A nanobody against an archaeal ribonucleoprotein

The starting design is a nanobody that sits with its CDR3 loop along a strand of a ribonucleoprotein from a Nitrosopumilaceae archaeon. All structures and outcomes here are computed predictions, untested by experiment. Residues are numbered sequentially along each chain, not by an antibody scheme.

Target: MQQNVGKEVLIRLKSNITAKGKLKNFDQHLNLSLKDGNVKSEEKTELFDSMLLRGSDILMVSLSNNDHSKLKH

Starting design: QVQLVESGGGSAQPGGSLRLSCAVSGSIPGNTFIGWFRQAPGKQRELVARIEWRLGSANYADSVKGRFTISRDNGWNTVYLQSNSLKPEDSAVYYCNVEKLVEDPRIAIEYWGQGTQVTVSS

Modelled complex:
Amino acid sequence: MQQNVGKEVLIRLKSNITAKGKLKNFDQHLNLSLKDGNVKSEEKTELFDSMLLRGSDILMVSLSNNDHSKLKH
Amino acid sequence: QVQLVESGGGSAQPGGSLRLSCAVSGSIPGNTFIGWFRQAPGKQRELVARIEWRLGSANYADSVKGRFTISRDNGWNTVYLQSNSLKPEDSAVYYCNVEKLVEDPRIAIEYWGQGTQVTVSS
Repeated sequence: MQQNVGKEVLIRLKSNITAKGKLKNFDQHLNLSLKDGNVKSEEKTELFDSMLLRGSDILMVSLSNNDHSKLKH
Repeated sequence: QVQLVESGGGSAQPGGSLRLSCAVSGSIPGNTFIGWFRQAPGKQRELVARIEWRLGSANYADSVKGRFTISRDNGWNTVYLQSNSLKPEDSAVYYCNVEKLVEDPRIAIEYWGQGTQVTVSS
């Protein structure tokens, strides 16, 4: 997990919510901090500068191969 | 999208005062905290003060208690930091911060201003 700090991750939360952002930090309970991302529910997508996620609400964490959307100008 | 506009930074002498403002676009849910963090060169960003929007209760860093006062303007979605008795160690970039708390799943969503420089001469 430490080697993934700074990389873009996709996170699936309970209640059909997904979050995407750069992994900033995590603790030993797998609470995660993300930056420069979005959170998506069935009703809306919300951009954020940072987000804190409780580890107990996380269903899946995967690396995103494409940090490219911010780099392709 | 939430937008934050800070103003009121600048230079002061020790013992002087500055008043910071942060205007927040959009509607503010009741479970939102708004306030300021600051970051001096080479240091971590630290909480200065924040106010719970619905209840109006405020929290302060120990280093500013009794000198800084945070307040809100309910009509304009604006938060003020009255910074009195300024010291050189108060010099930093001050960032407005909005934190929205969501339940189930529990998440905290944050938005940051661009920052405003406060410089207190040594």

The binder's A108 and E110 pair backbone to backbone with the target's L52, D49 and S50. Between and beside them, I107 and I109 rest on the target's L53, M51 and F48. The binder's P105 lies at one end of this stretch, and at the other Y111 and K100 reach the target's E46. Each candidate mutates the incumbent, the best binder so far.

The first candidate combines A108P and Y111T. A108 pairs with the backbone of target L52, while Y111 lies against target E46, L47 and F48. The variant shows a predicted loss of affinity and is dropped. It has no reliable pose. Proline lacks the backbone NH used in strand pairing, and threonine is much smaller than tyrosine, so either could be responsible.

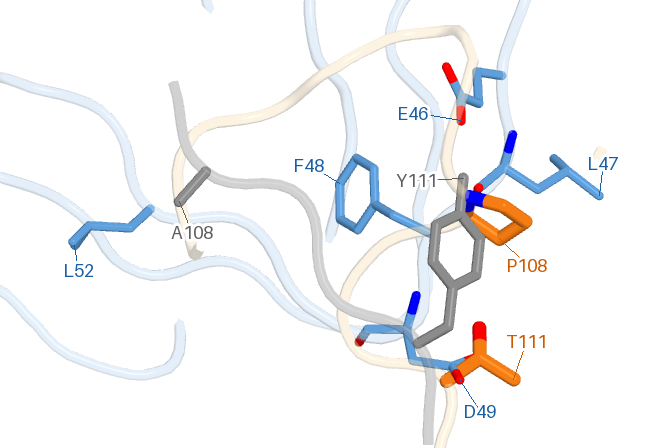
Y111T and A108P, overlaid on the earlier pose near target E46, F48 and L52, with old side chains gray, new ones orange and target residues blue. Here and below, any dashes link polar atoms that lie close in one sampled model; only those that persist from model to model count as bonds in the text.

Next comes I109L, where isoleucine touches target F48 and M51. The substitution enhances predicted affinity and is carried forward. Leucine keeps those partners and adds target V39, although the binder's P105 loses target K14 and E110 loses a hydrogen bond to target S50. Branching farther from the backbone probably fits this hydrophobic patch better.

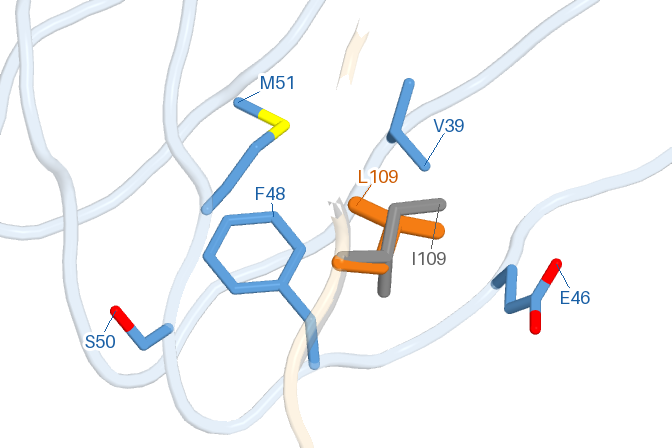
I109L beside target V39, F48 and M51.

I107V and A108I change the residue lying on target M51 and L53 and the one paired with target L52. Predicted affinity stands level with the incumbent's, so neither is kept. Valine retains its partners and I108 adds side-chain contact with L52, but the binder's R106 loses its hydrogen bond to target D57. Small gains and losses may cancel.

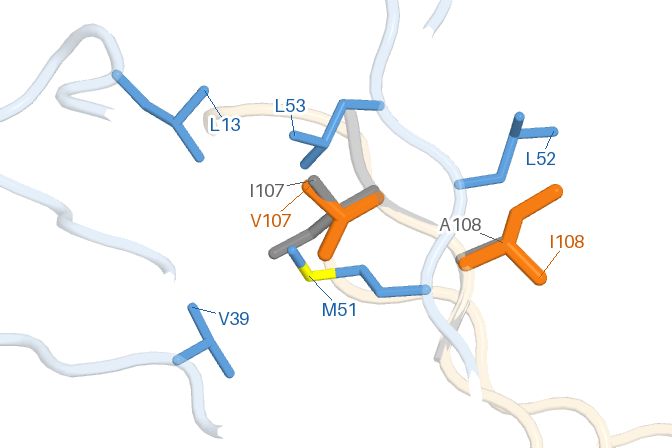
I107V and A108I with target M51, L52 and L53.

I107V, again at target M51 and L53, is now joined by Y111W. The tyrosine hydrogen-bonds to target E46 and the L47 backbone and touches F48. This binder is predicted to be a comparable hit, and the incumbent stays. Tryptophan keeps the L47 bond and F48 contact and leans on E46 without bonding to it, suggesting that either ring can serve in this background.

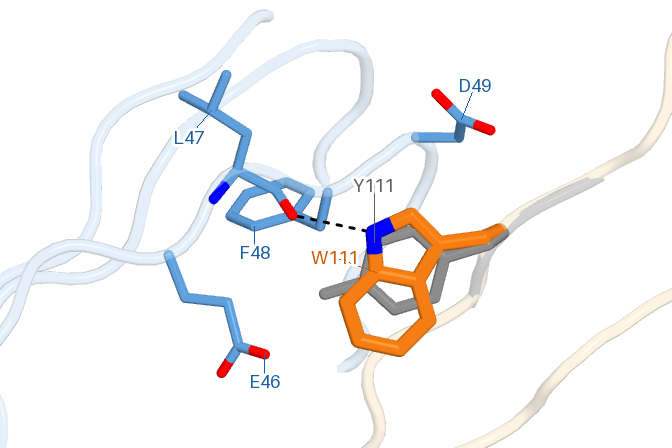
Y111W beside target E46, L47 and F48.

P105L and R106N follow. P105 nestles against target L13, I17 and D57, while R106 bonds through its backbone to D57 and sits near the like charge of target R54. The predicted result is an affinity loss, and the pair is discarded. The model cannot place this binder confidently. Losing proline's rigidity may loosen the loop, though the two mutations are not separated.

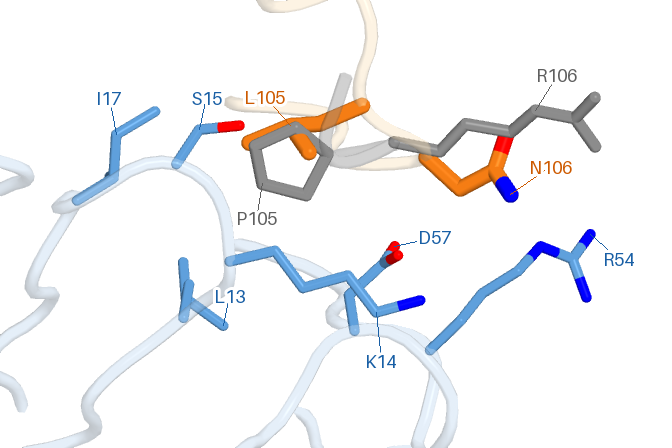
R106N and P105L near target L13, I17, R54 and D57.

Another candidate pairs I107V, at target M51 and L53, with L109E, where leucine meets target V39, F48 and M51. These substitutions sharply reduce predicted affinity and are rejected. No dependable pose emerges. Since I107V appeared in neutral candidates, suspicion falls on the glutamate, whose charge would be costly to bury among nonpolar side chains.

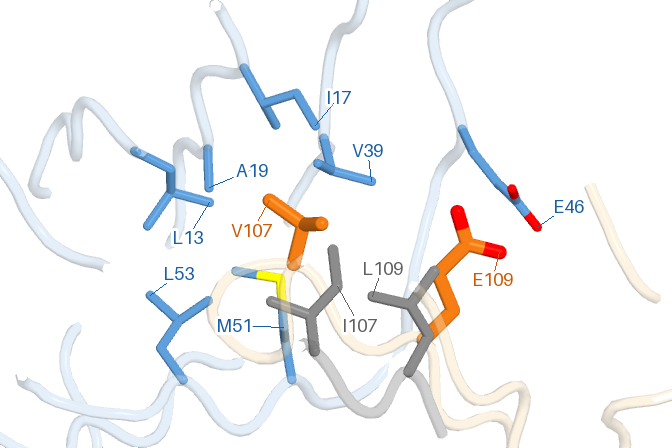
L109E and I107V, overlaid on the earlier pose near target V39, M51 and L53.

R106N, E110I and Y111W arrive together. R106 is near target R54, E110 pairs with the backbone of target D49 and S50, and Y111 lies along target E46 to F48. Predicted affinity stands above the incumbent's, and all three are adopted. N106 touches R54 without charge repulsion, I110 keeps the pairing and reaches target L52, and W111 covers E46, L47 and F48. Less repulsion and more nonpolar contact plausibly help, but the credit is shared.

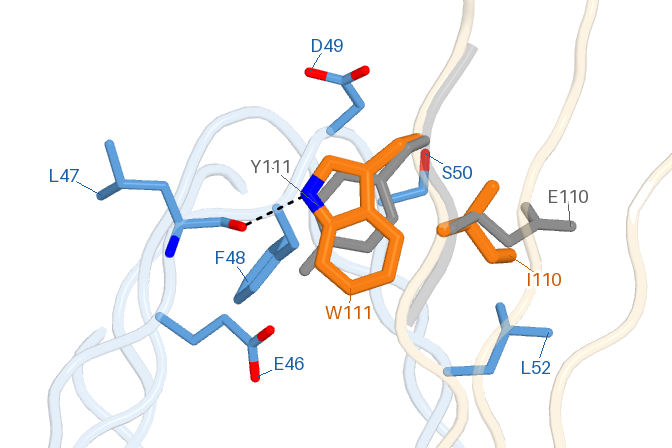
Y111W and E110I along target E46 to S50 and L52.

P105T and I110P replace the proline against target L13, I17 and D57 and the isoleucine paired with target D49 and S50. This binder is a weaker predicted hit and is set aside. The pose shifts: T105 touches target K14, P110 moves to target K44 and E46, and the binder's K100 trades its salt bridge with E46 for one with E43. Proline at 110 cannot donate a backbone hydrogen bond, which may help undo the pairing.

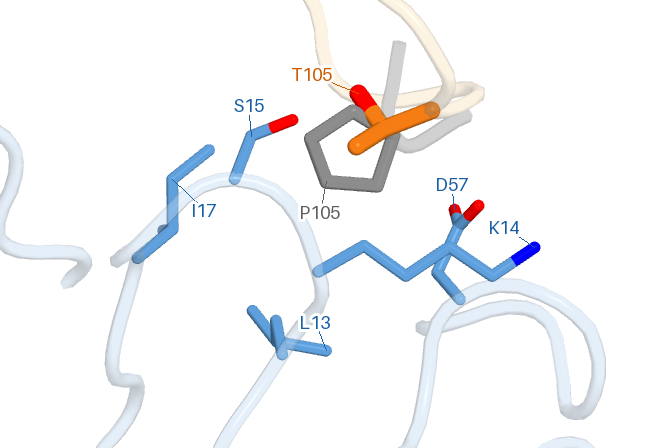
P105T near target L13, K14, I17 and D57.

P105T, at the same target L13, I17 and D57 patch, is then tried with L109F, at target V39, F48 and M51. The variant gives a large predicted affinity loss and is dropped. Its placement is uncertain. Phenylalanine may be too bulky for the leucine's site, but the missing proline could also contribute.

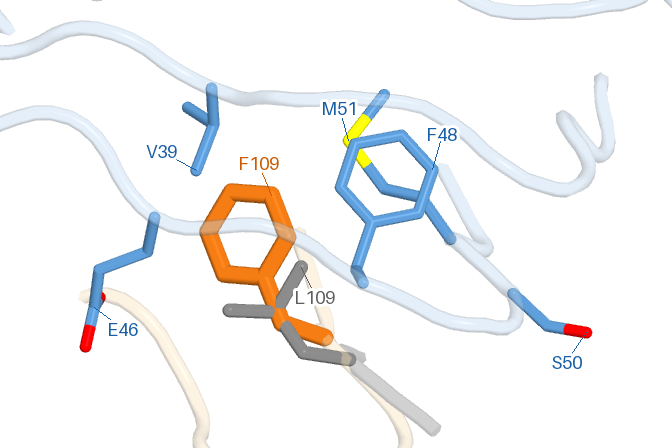
L109F beside target V39, F48 and M51.

The next mutations are D104N and A108I. D104 only grazes target S15, and A108 now both pairs with and touches target L52. The substitutions enhance predicted affinity, and both are kept. The contacts are essentially unchanged and do not explain the gain. Isoleucine may cover L52 more fully and favor a strand shape, or removing the aspartate's charge may help.

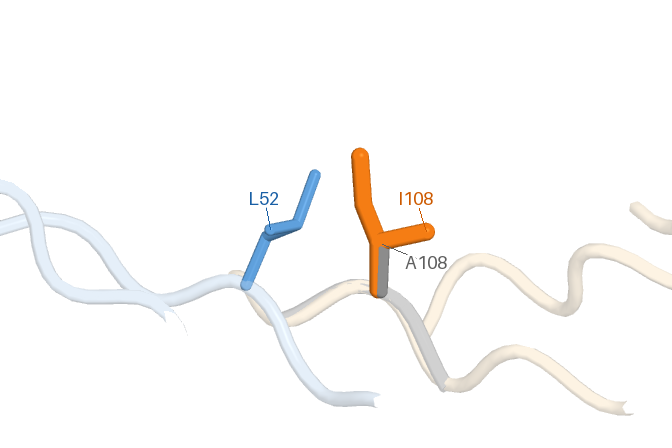
A108I against target L52.

I107F, I108K and L109F alter consecutive residues that contact target M51 and L53, target L52, and target V39, F48 and M51, respectively. Predicted affinity falls far below the incumbent's, and none is retained. The model finds no convincing arrangement. The rings may crowd the interface, and lysine puts a charge beside a leucine, but blame cannot be assigned singly.

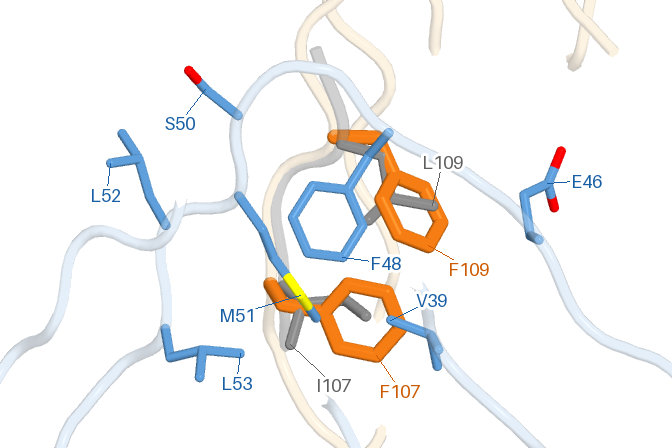
L109F and I107F near target V39, F48, M51 and L53.

E99N and K100R come next. E99 has no consistent target partner, while K100 forms a salt bridge with target E46 close to the positive target K44. This binder is a stronger predicted hit and becomes the incumbent. N99 still has no consistent partner, and R100 keeps the bridge without the close approach to K44. That relief may explain the gain, though E99N could act indirectly.

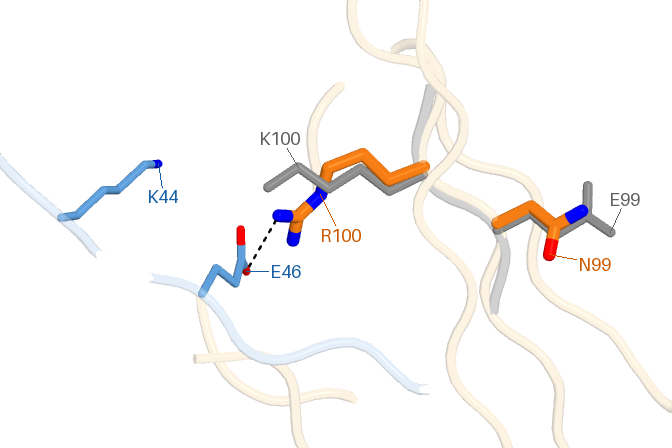
K100R and E99N with target K44 and E46.

W111Y restores the original residue where tryptophan bonds to the target's L47 backbone and rests on F48. The variant shows a large predicted affinity loss, so tryptophan stays. Tyrosine keeps both interactions and also packs against L47, so the contacts do not account for the drop. Given the earlier tie when Y111W accompanied I107V, the larger ring's value may depend on its neighbors.

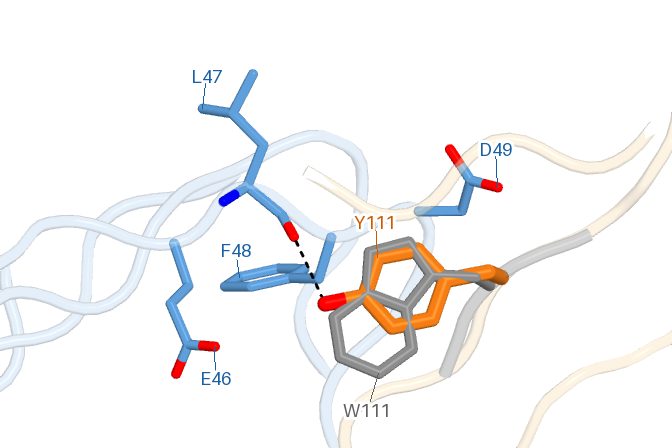
W111Y beside target E46, L47 and F48.

A58T, R100K and P105L are tested together. A58, in CDR2, makes no regular target contact, R100 bridges to target E46, and P105 meets target L13, I17 and D57. The substitutions reduce predicted affinity and are discarded. K100 again approaches target K44, and L105 keeps only D57, although the binder's N106 gains backbone pairing with target R54. Renewed repulsion and lost packing are both plausible causes.

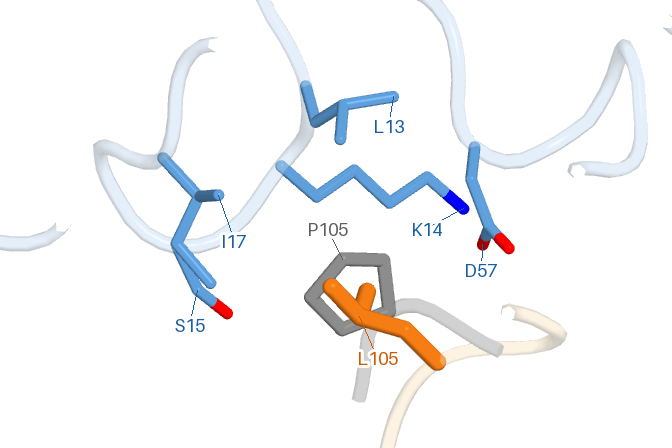
P105L near target L13, I17 and D57.

R54G changes the binder's own R54, a CDR2 residue with no steady partner on the target, and comes with I107V at target M51 and L53. Predicted affinity stands below the incumbent's, which remains in place. Glycine gains no contact and valine keeps the same partners, leaving the loss unexplained. Glycine might loosen CDR2, or valine might fill its site less well here.

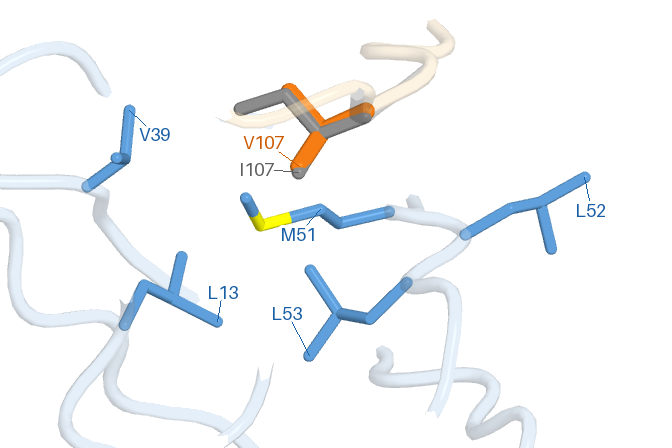
I107V against target M51 and L53.

P105V and I107V change the residues on target L13, I17 and D57 and on target M51 and L53. This binder is a weaker predicted hit and is not adopted. V105 exchanges L13 for K14, V107 keeps its partners, and the binder's N106 pairs with target R54. Every candidate replacing P105 has fared worse, which suggests that its ring suits this spot, although it was never mutated alone.

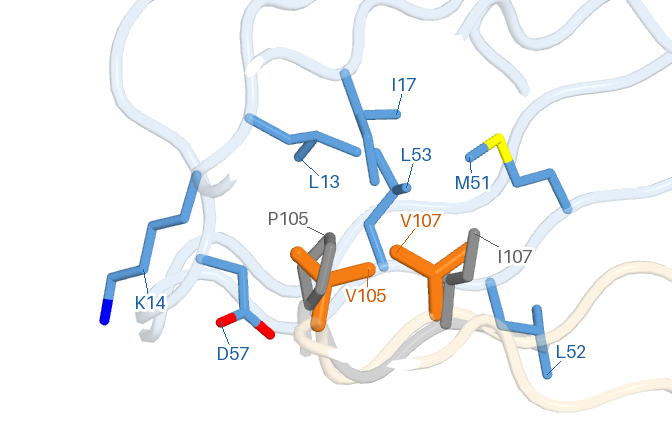
P105V and I107V with target L13, K14, I17, M51, L53 and D57.

The best design overall carries E99N, K100R, D104N, R106N, A108I, I109L, E110I and Y111W. Its predicted affinity is far above that of the starting design, with moderate confidence in the modelled interface.

Final design: QVQLVESGGGSAQPGGSLRLSCAVSGSIPGNTFIGWFRQAPGKQRELVARIEWRLGSANYADSVKGRFTISRDNGWNTVYLQSNSLKPEDSAVYYCNVNRLVENPNIILIWWGQGTQVTVSS

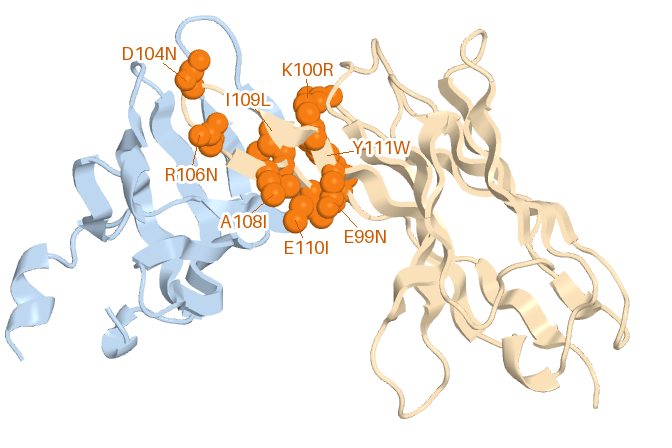
The final complex, with the target pale blue, the binder pale orange and the side chains that differ from the start as orange spheres.

For this target, the predictions favor a CDR3 that pairs its backbone with target D49, S50 and L52 and carries aliphatic side chains from 107 to 110. That means isoleucine at 107 for target M51 and L53, isoleucines at 108 and 110 for target L52, and leucine at 109 for target V39, F48 and M51. Tryptophan at 111 is preferred over tyrosine beside target L47 and F48 in the later background. With less direct evidence, they favor proline at 105 against target L13 and I17, a neutral residue at 106 near target R54, and arginine at 100 for target E46. They argue against replacing P105, putting proline at 108 or 110, or placing a charge or a bulky ring at 109, though each of these was tried only alongside other mutations.